# Editing a nanobody against formylmethanofuran dehydrogenase subunit E

The target is formylmethanofuran dehydrogenase subunit E from Halobacteria, possibly a single domain of it.

Target sequence: MTITFTPIGHVRSPYDTPADVDHDAVDETTGEIVLEGDYEDGLEGIDDFSHIVVFAHLDEIDEYRPIARPPHADDLEVGTFATRSPHRPNPLAQTTVELLECDGTTLHVKGLDLVDGTPVIDVKPYVGSIDDEDVSFGWLEDL

Starting nanobody, numbered sequentially: DVQLVESGGGLVQPGGSLRLSCAASESILGLNRVAWYRQGPGEQRELVAVITRSGSLYYADSVKGRFTISRDNAKNMVYLLMSNLRPEDTAVYYCNRSSSAPWGQGTQVTVSS

Predicted complex (target, then binder):
Amino acid sequence: MTITFTPIGHVRSPYDTPADVDHDAVDETTGEIVLEGDYEDGLEGIDDFSHIVVFAHLDEIDEYRPIARPPHADDLEVGTFATRSPHRPNPLAQTTVELLECDGTTLHVKGLDLVDGTPVIDVKPYVGSIDDEDVSFGWLEDL
Amino acid sequence: DVQLVESGGGLVQPGGSLRLSCAASESILGLNRVAWYRQGPGEQRELVAVITRSGSLYYADSVKGRFTISRDNAKNMVYLLMSNLRPEDTAVYYCNRSSSAPWGQGTQVTVSS
Repeated sequence: MTITFTPIGHVRSPYDTPADVDHDAVDETTGEIVLEGDYEDGLEGIDDFSHIVVFAHLDEIDEYRPIARPPHADDLEVGTFATRSPHRPNPLAQTTVELLECDGTTLHVKGLDLVDGTPVIDVKPYVGSIDDEDVSFGWLEDL
Repeated sequence: DVQLVESGGGLVQPGGSLRLSCAASESILGLNRVAWYRQGPGEQRELVAVITRSGSLYYADSVKGRFTISRDNAKNMVYLLMSNLRPEDTAVYYCNRSSSAPWGQGTQVTVSS
């Protein structure tokens, strides 16, 4: 069975290719999430939130790698689902960004790590429903 | 609801400077952002600059390098410092917390020799 998604918009960013993404400077990268005009009414109230979550299709990824070797992790090997590696069976990205302004169907954002033109599948507000004291980050805590 | 009131507009020569003020009725720390917009004669209202709760900044390309948005949390003020003004900057300037919130009366900036 195949599940089909229709993009609701696209990313505008300064990154032309995945190699251009400066992971050390992502937190400061600004860009835009541009939705199709039909979705304007669905954005009502989004500017009540300081941060949003963008779901995008990483359409340049074509290979699933079941084991990942995270950077800076002393030869650690972990299953890809225990990482945020893009080399997944369905290369879906989840990126949390600061919402700078919602102008019509254009969302101006900061913290963007997606290349220009990346198809956007969905947008949701960022909500923090789990207390920090109840959270652990697994192998990331040992770095 | 937090009320935002614009002031500081006026007549200025090309190349001059002017500082607009946006006074909030309550703490601006409760707002996710404050933005400046402008509407020139016969034009659509356009976004000019944004400052967010975290202090992140955004500027439209047409004003980048010439305008500076800032805030004073103790005074509940947001400012727009406009430098190197040009005739095309002539507009009514508005500050607002979002494009869907009610607009104030704005403050007129006229750049003319």

All structures and binding effects here are computed, not measured.

## Step 1: S56→W, S99→F

Binder S56 in CDR2 hydrogen-bonds to target E98 and K110, and S99 in CDR3 to the backbone of target C102. The variant scores below the parent sequence, the best design so far, and is dropped. Its pose is uncertain; either aromatic ring may crowd a site suited to serine.

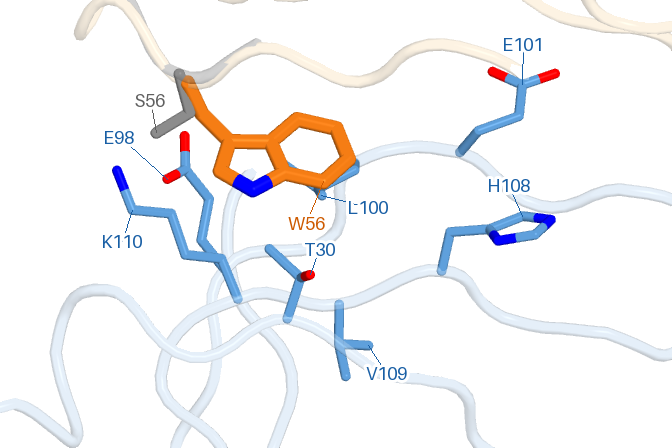
S56→W overlaid on the earlier pose near target E98 and K110, with the old side chain gray, the new one orange and target residues blue. Dashes in these pictures mark polar contacts in a single prediction; some don't hold up in repeat predictions, and the text doesn't count them.

## Step 2: T52→P

Binder T52 in CDR2 hydrogen-bonds to target E98 and rests against L100. Proline is predicted to weaken binding, so threonine stays. No reliable pose emerges, perhaps because proline lacks the hydroxyl and constrains the backbone.

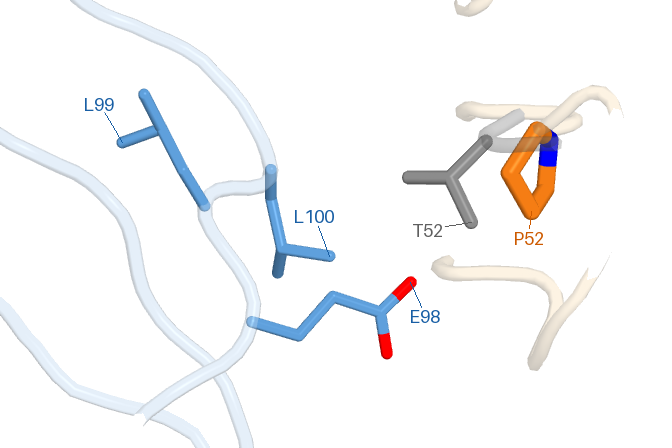
T52→P beside target E98, L99 and L100.

## Step 3: S56→D, S99→L

These edits replace the binder serines bonded to target E98, K110 and C102. By the model, the variant is less likely to bind, and it is discarded. The pose is unresolved, though aspartate could repel E98 and leucine has no side-chain hydrogen bond to offer.

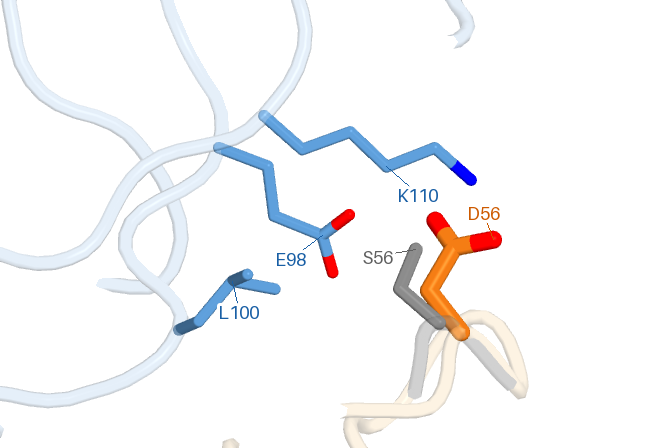
S56→D near target E98, L100 and K110.

## Step 4: S100→R

Binder S100 in CDR3 only grazes target D47. Arginine is predicted to strengthen binding and joins the parent sequence. It forms a salt bridge with target E44, lies against L43 and hydrogen-bonds to the G104 backbone. Its length and positive charge probably suit this acidic patch.

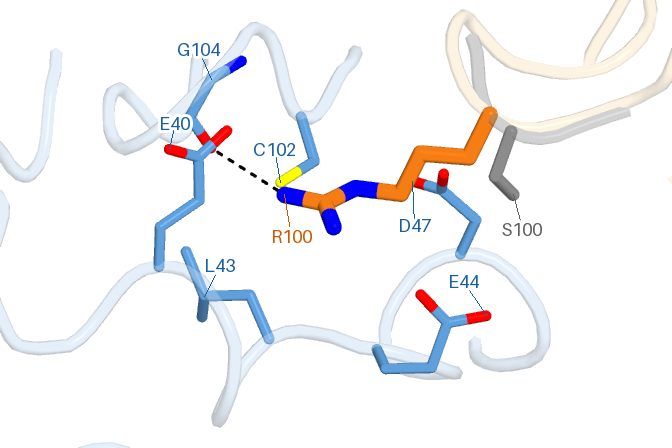
S100→R among target L43, E44, D47 and G104.

## Step 5: S99→E

Binder S99 hydrogen-bonds to the target C102 backbone. The glutamate variant scores below the parent sequence and is set aside. Its carboxylate sits close to target E101 and D103, making repulsion the likely cause.

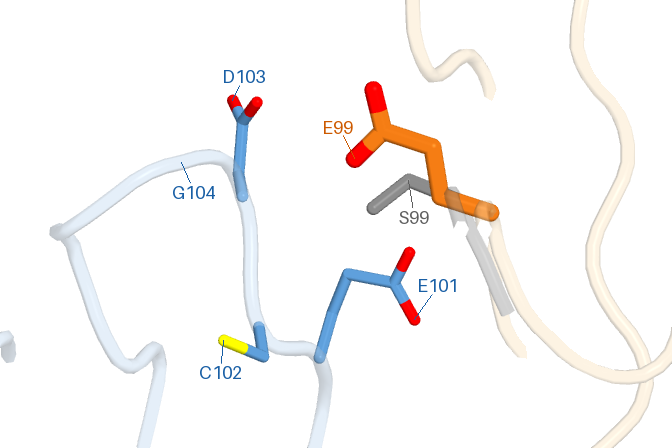
S99→E beside target E101, C102 and D103.

## Step 6: N32→Q, S56→E, R100→I

Binder N32 in CDR1 bonds to the backbone of target D47 and D48, S56 to E98 and K110, and R100 pairs with E44. The combination is predicted to weaken binding sharply and is rejected. The model cannot place it reliably. Removing a positive charge while adding a negative one plausibly hurts against so acidic a surface.

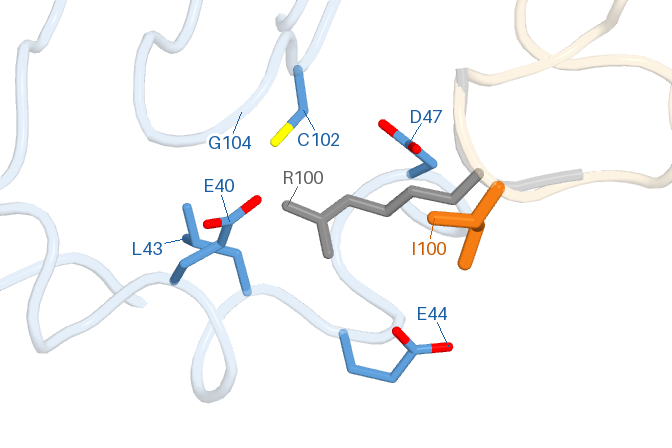
R100→I overlaid on the earlier pose near target L43, E44 and G104.

## Step 7: T52→Y, S54→K, S98→Q

Binder T52 and S54 in CDR2 hydrogen-bond to target E98, while binder S98 in CDR3 bonds to target D47. This variant scores far below the parent sequence, which stands. Its placement is uncertain. Every replacement is larger, so crowding is possible, but no single edit can be blamed.

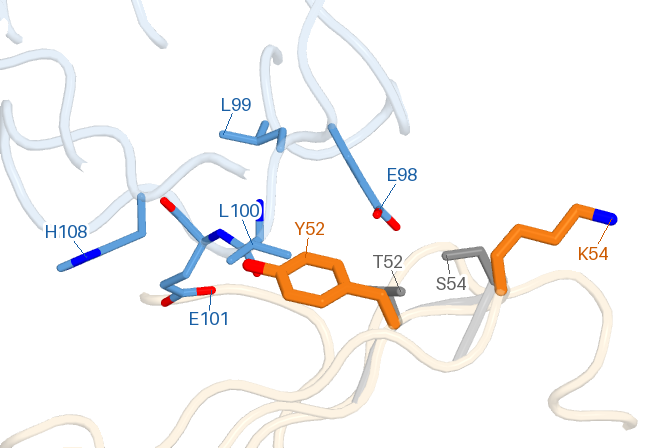
T52→Y and S54→K overlaid on the earlier pose near target E98 and L100.

## Step 8: N32→K, S98→Y

Binder N32 touches target D47, D48 and S50, and binder S98 also meets D47. The pair is much less likely to bind, by the model, and is dropped. No dependable pose results; added positive charge may not help if the side chains cannot fit.

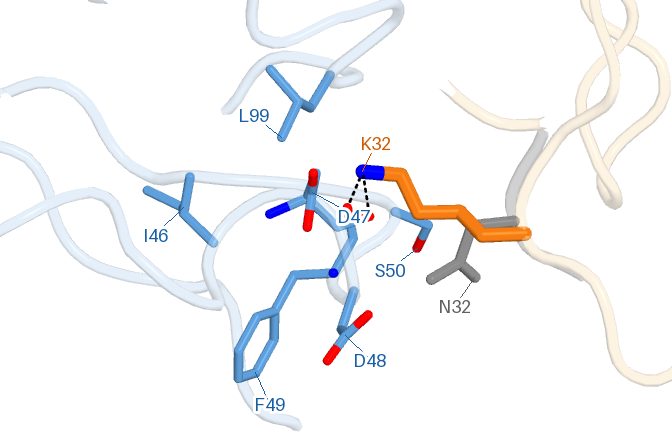
N32→K near target D47, D48 and S50.

## Step 9: S54→A

Binder S54 hydrogen-bonds to target E98. Alanine scores about level with the parent sequence, which remains unchanged. A54 makes only faint contact with E98, so that bond appears dispensable, perhaps because binder T52 and S56 also hold this glutamate.

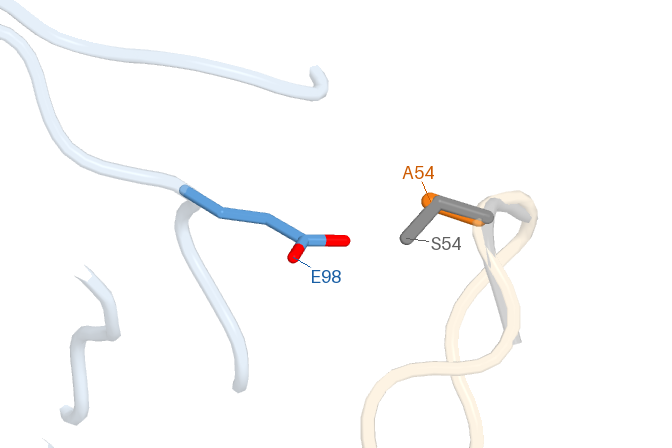
S54→A beside target E98.

## Step 10: N32→P, S54→A, A101→R

Binder N32 bonds to the target backbone at D47 and D48, S54 bonds to E98, and A101 in CDR3 has no lasting contact. Together the edits are predicted to strengthen binding, and all are carried forward.

Binder P32 rests against target D48 and S50, and R101 forms salt bridges with D47 and D48. Binder R97 also pairs with D48, while some contacts with target L100 and H108 disappear. Since S54→A alone changes little, the gain probably comes from the new charge, the stiffer CDR1 or both.

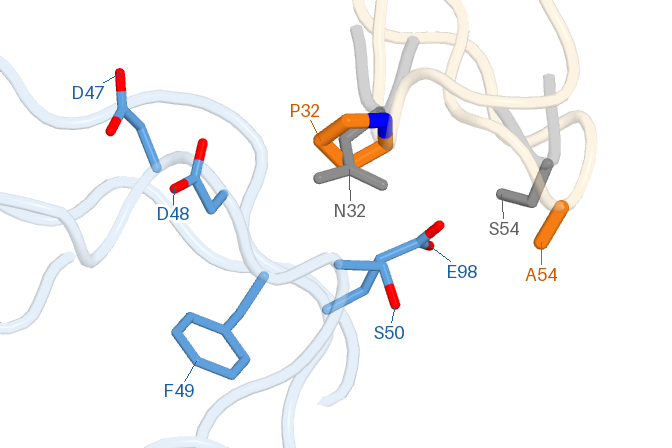
N32→P and S54→A with target D48, S50 and E98.

## Step 11: R33→G, S98→G

Binder R33 in CDR1 hydrogen-bonds to the backbone of target D47, F49 and L99 and leans on L99 and L100. Binder S98 bonds to target D47. The double edit scores far above the parent sequence and replaces it.

G33 has no lasting contact, but the interface rearranges. Binder R97 gives up target D48, takes over the backbone site R33 held and forms a salt bridge with target E101. The G98 backbone also bonds to E101. Binder A35, Y37 and L47 gain contacts with target E101, D103 and H108, respectively. The glycines likely make room for R97 and a closer fit, though their contributions cannot be separated.

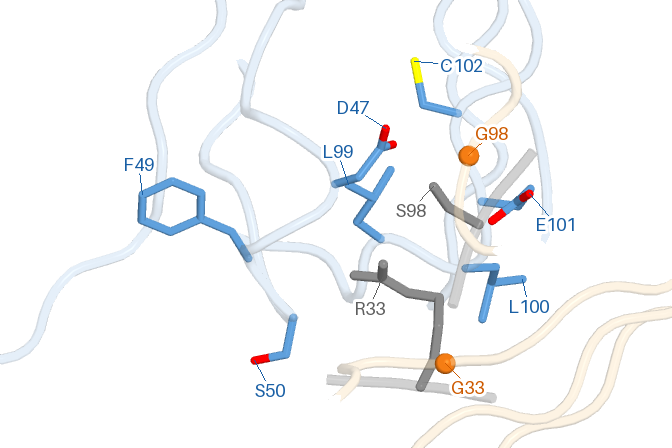
R33→G and S98→G near target D47, F49, L99 and E101.

## Step 12: V50→L, R100→G

Binder V50 in CDR2 sits against target L100 and E101, and R100 now pairs with E40, D41 and E44. By the model, the variant is far less likely to bind, so neither edit is kept. The pose is unreliable. Glycine cannot make those salt bridges, and leucine may overfill the valine's space.

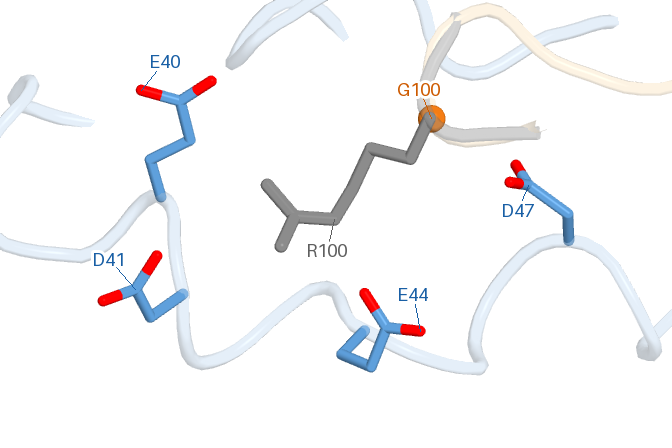
R100→G overlaid on the earlier pose near target E40, D41 and E44.

## Step 13: Y58→F, R97→W, S99→T

Binder Y58 in CDR2 touches target H108. R97 in CDR3 binds E101 and the backbone of D47, F49, L99 and L100, while S99 lies along target C102 to G104. A large weakening of binding is predicted, and the edits are discarded. The model finds no settled arrangement. Losing the arginine's network is the likeliest cause, though that edit is not isolated.

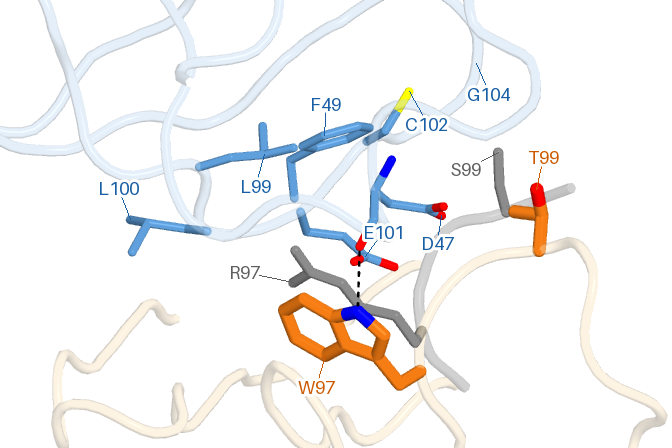
R97→W and S99→T near target D47, F49, E101 and C102.

## Step 14: G98→H

The backbone of binder G98 hydrogen-bonds to target E101. Histidine scores far below the parent sequence, so glycine stays. H98 bonds to target D47, as serine did, but binder A35 and Y37 lose packing against E101 and D103, and R97 loses its bond to F49. A side chain here seems to prevent the closer fit.

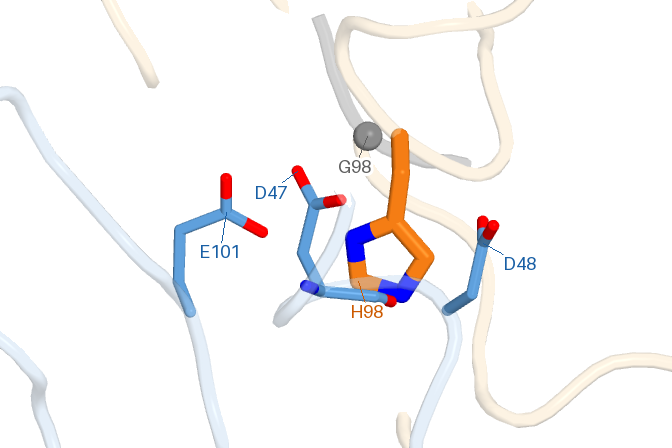
G98→H near target D47, D48 and E101, with the old binder overlaid on the new pose.

## Step 15: V50→Y, R97→N

Binder V50 contacts target L100 and E101, and R97 links E101 with the target backbone. These edits are predicted to weaken binding greatly and are dropped. The pose is in doubt; asparagine probably lacks the reach and charge needed, and tyrosine may be too bulky.

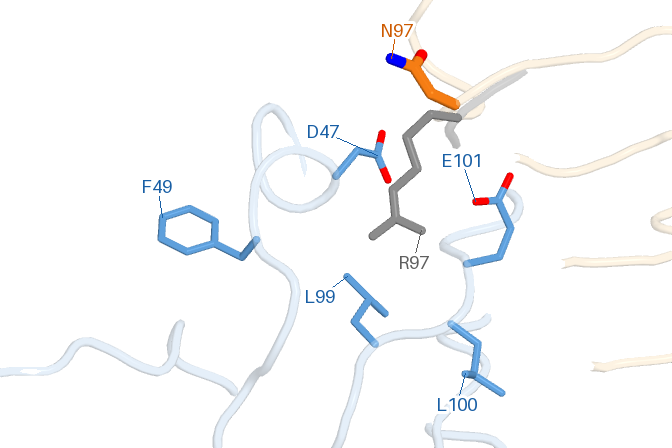
R97→N overlaid on the earlier pose near target D47, F49, L99 and E101.

## Step 16: P32→R, S99→N, R101→L

Binder P32 rests on target D48, F49 and S50, S99 follows C102 to G104, and R101 pairs with D48. The variant is much less likely to bind, by the model, and is not kept.

R32 retains the proline's contacts, but N99 only skims the target and L101 makes no lasting contact. Binder R100 picks up target D48, while A35, Y37 and V50 lose packing. Together, the edits appear to loosen the fit along the target strand.

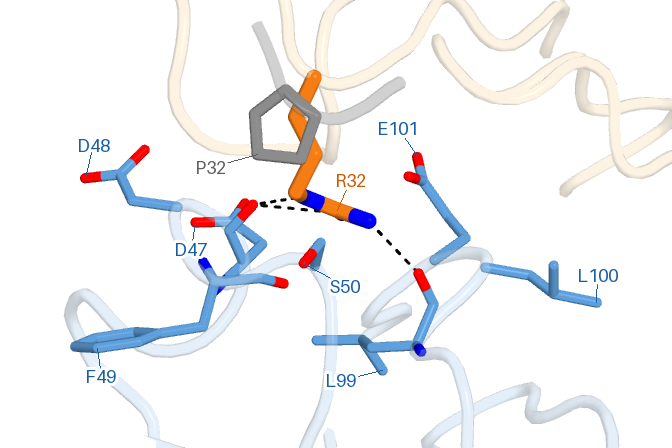
P32→R beside target D48, F49 and S50.

## The best design

The design from step 11 is the best overall, carrying N32→P, R33→G, S54→A, S98→G, S100→R and A101→R. It scores far above the start, and its interface is predicted with confidence.

Final sequence: DVQLVESGGGLVQPGGSLRLSCAASESILGLPGVAWYRQGPGEQRELVAVITRAGSLYYADSVKGRFTISRDNAKNMVYLLMSNLRPEDTAVYYCNRGSRRPWGQGTQVTVSS

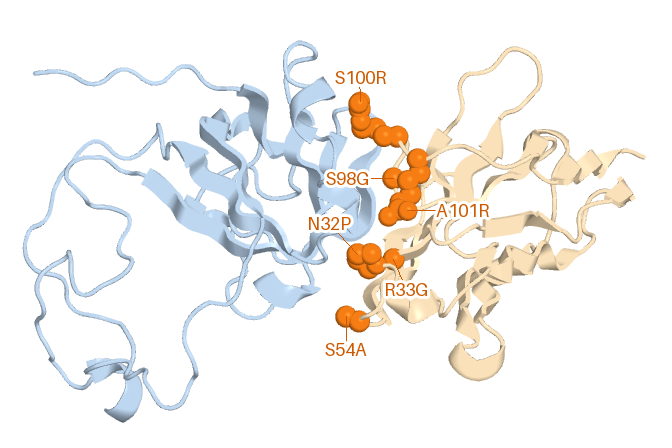
The final complex, with the target pale blue, the binder pale orange and side chains that differ from the start as orange spheres.

## What this target wants

The predictions favor well-placed arginines in CDR3. Binder R97 ties target E101 to the backbone around D47, F49, L99 and L100. R100 meets the acidic E40, D41 and E44, and R101 meets D48.

They also favor a close approach to the target strand from E98 to D103, with glycines at binder 33 and 98 and serine at 99. Binder A35, Y37, L47, V50 and Y58 provide packing around target L100, E101, D103 and H108, while P32 covers D48 to S50. The small hydroxyl side chains of binder T52 and S56 suit target E98, whereas position 54 tolerates alanine.

The predictions argue against an acid at binder 99, proline at 52 and a bulky side chain at 98. Enlarging 50 or 56, or removing the CDR3 arginines, also looks unfavorable, although those changes appear only alongside other edits.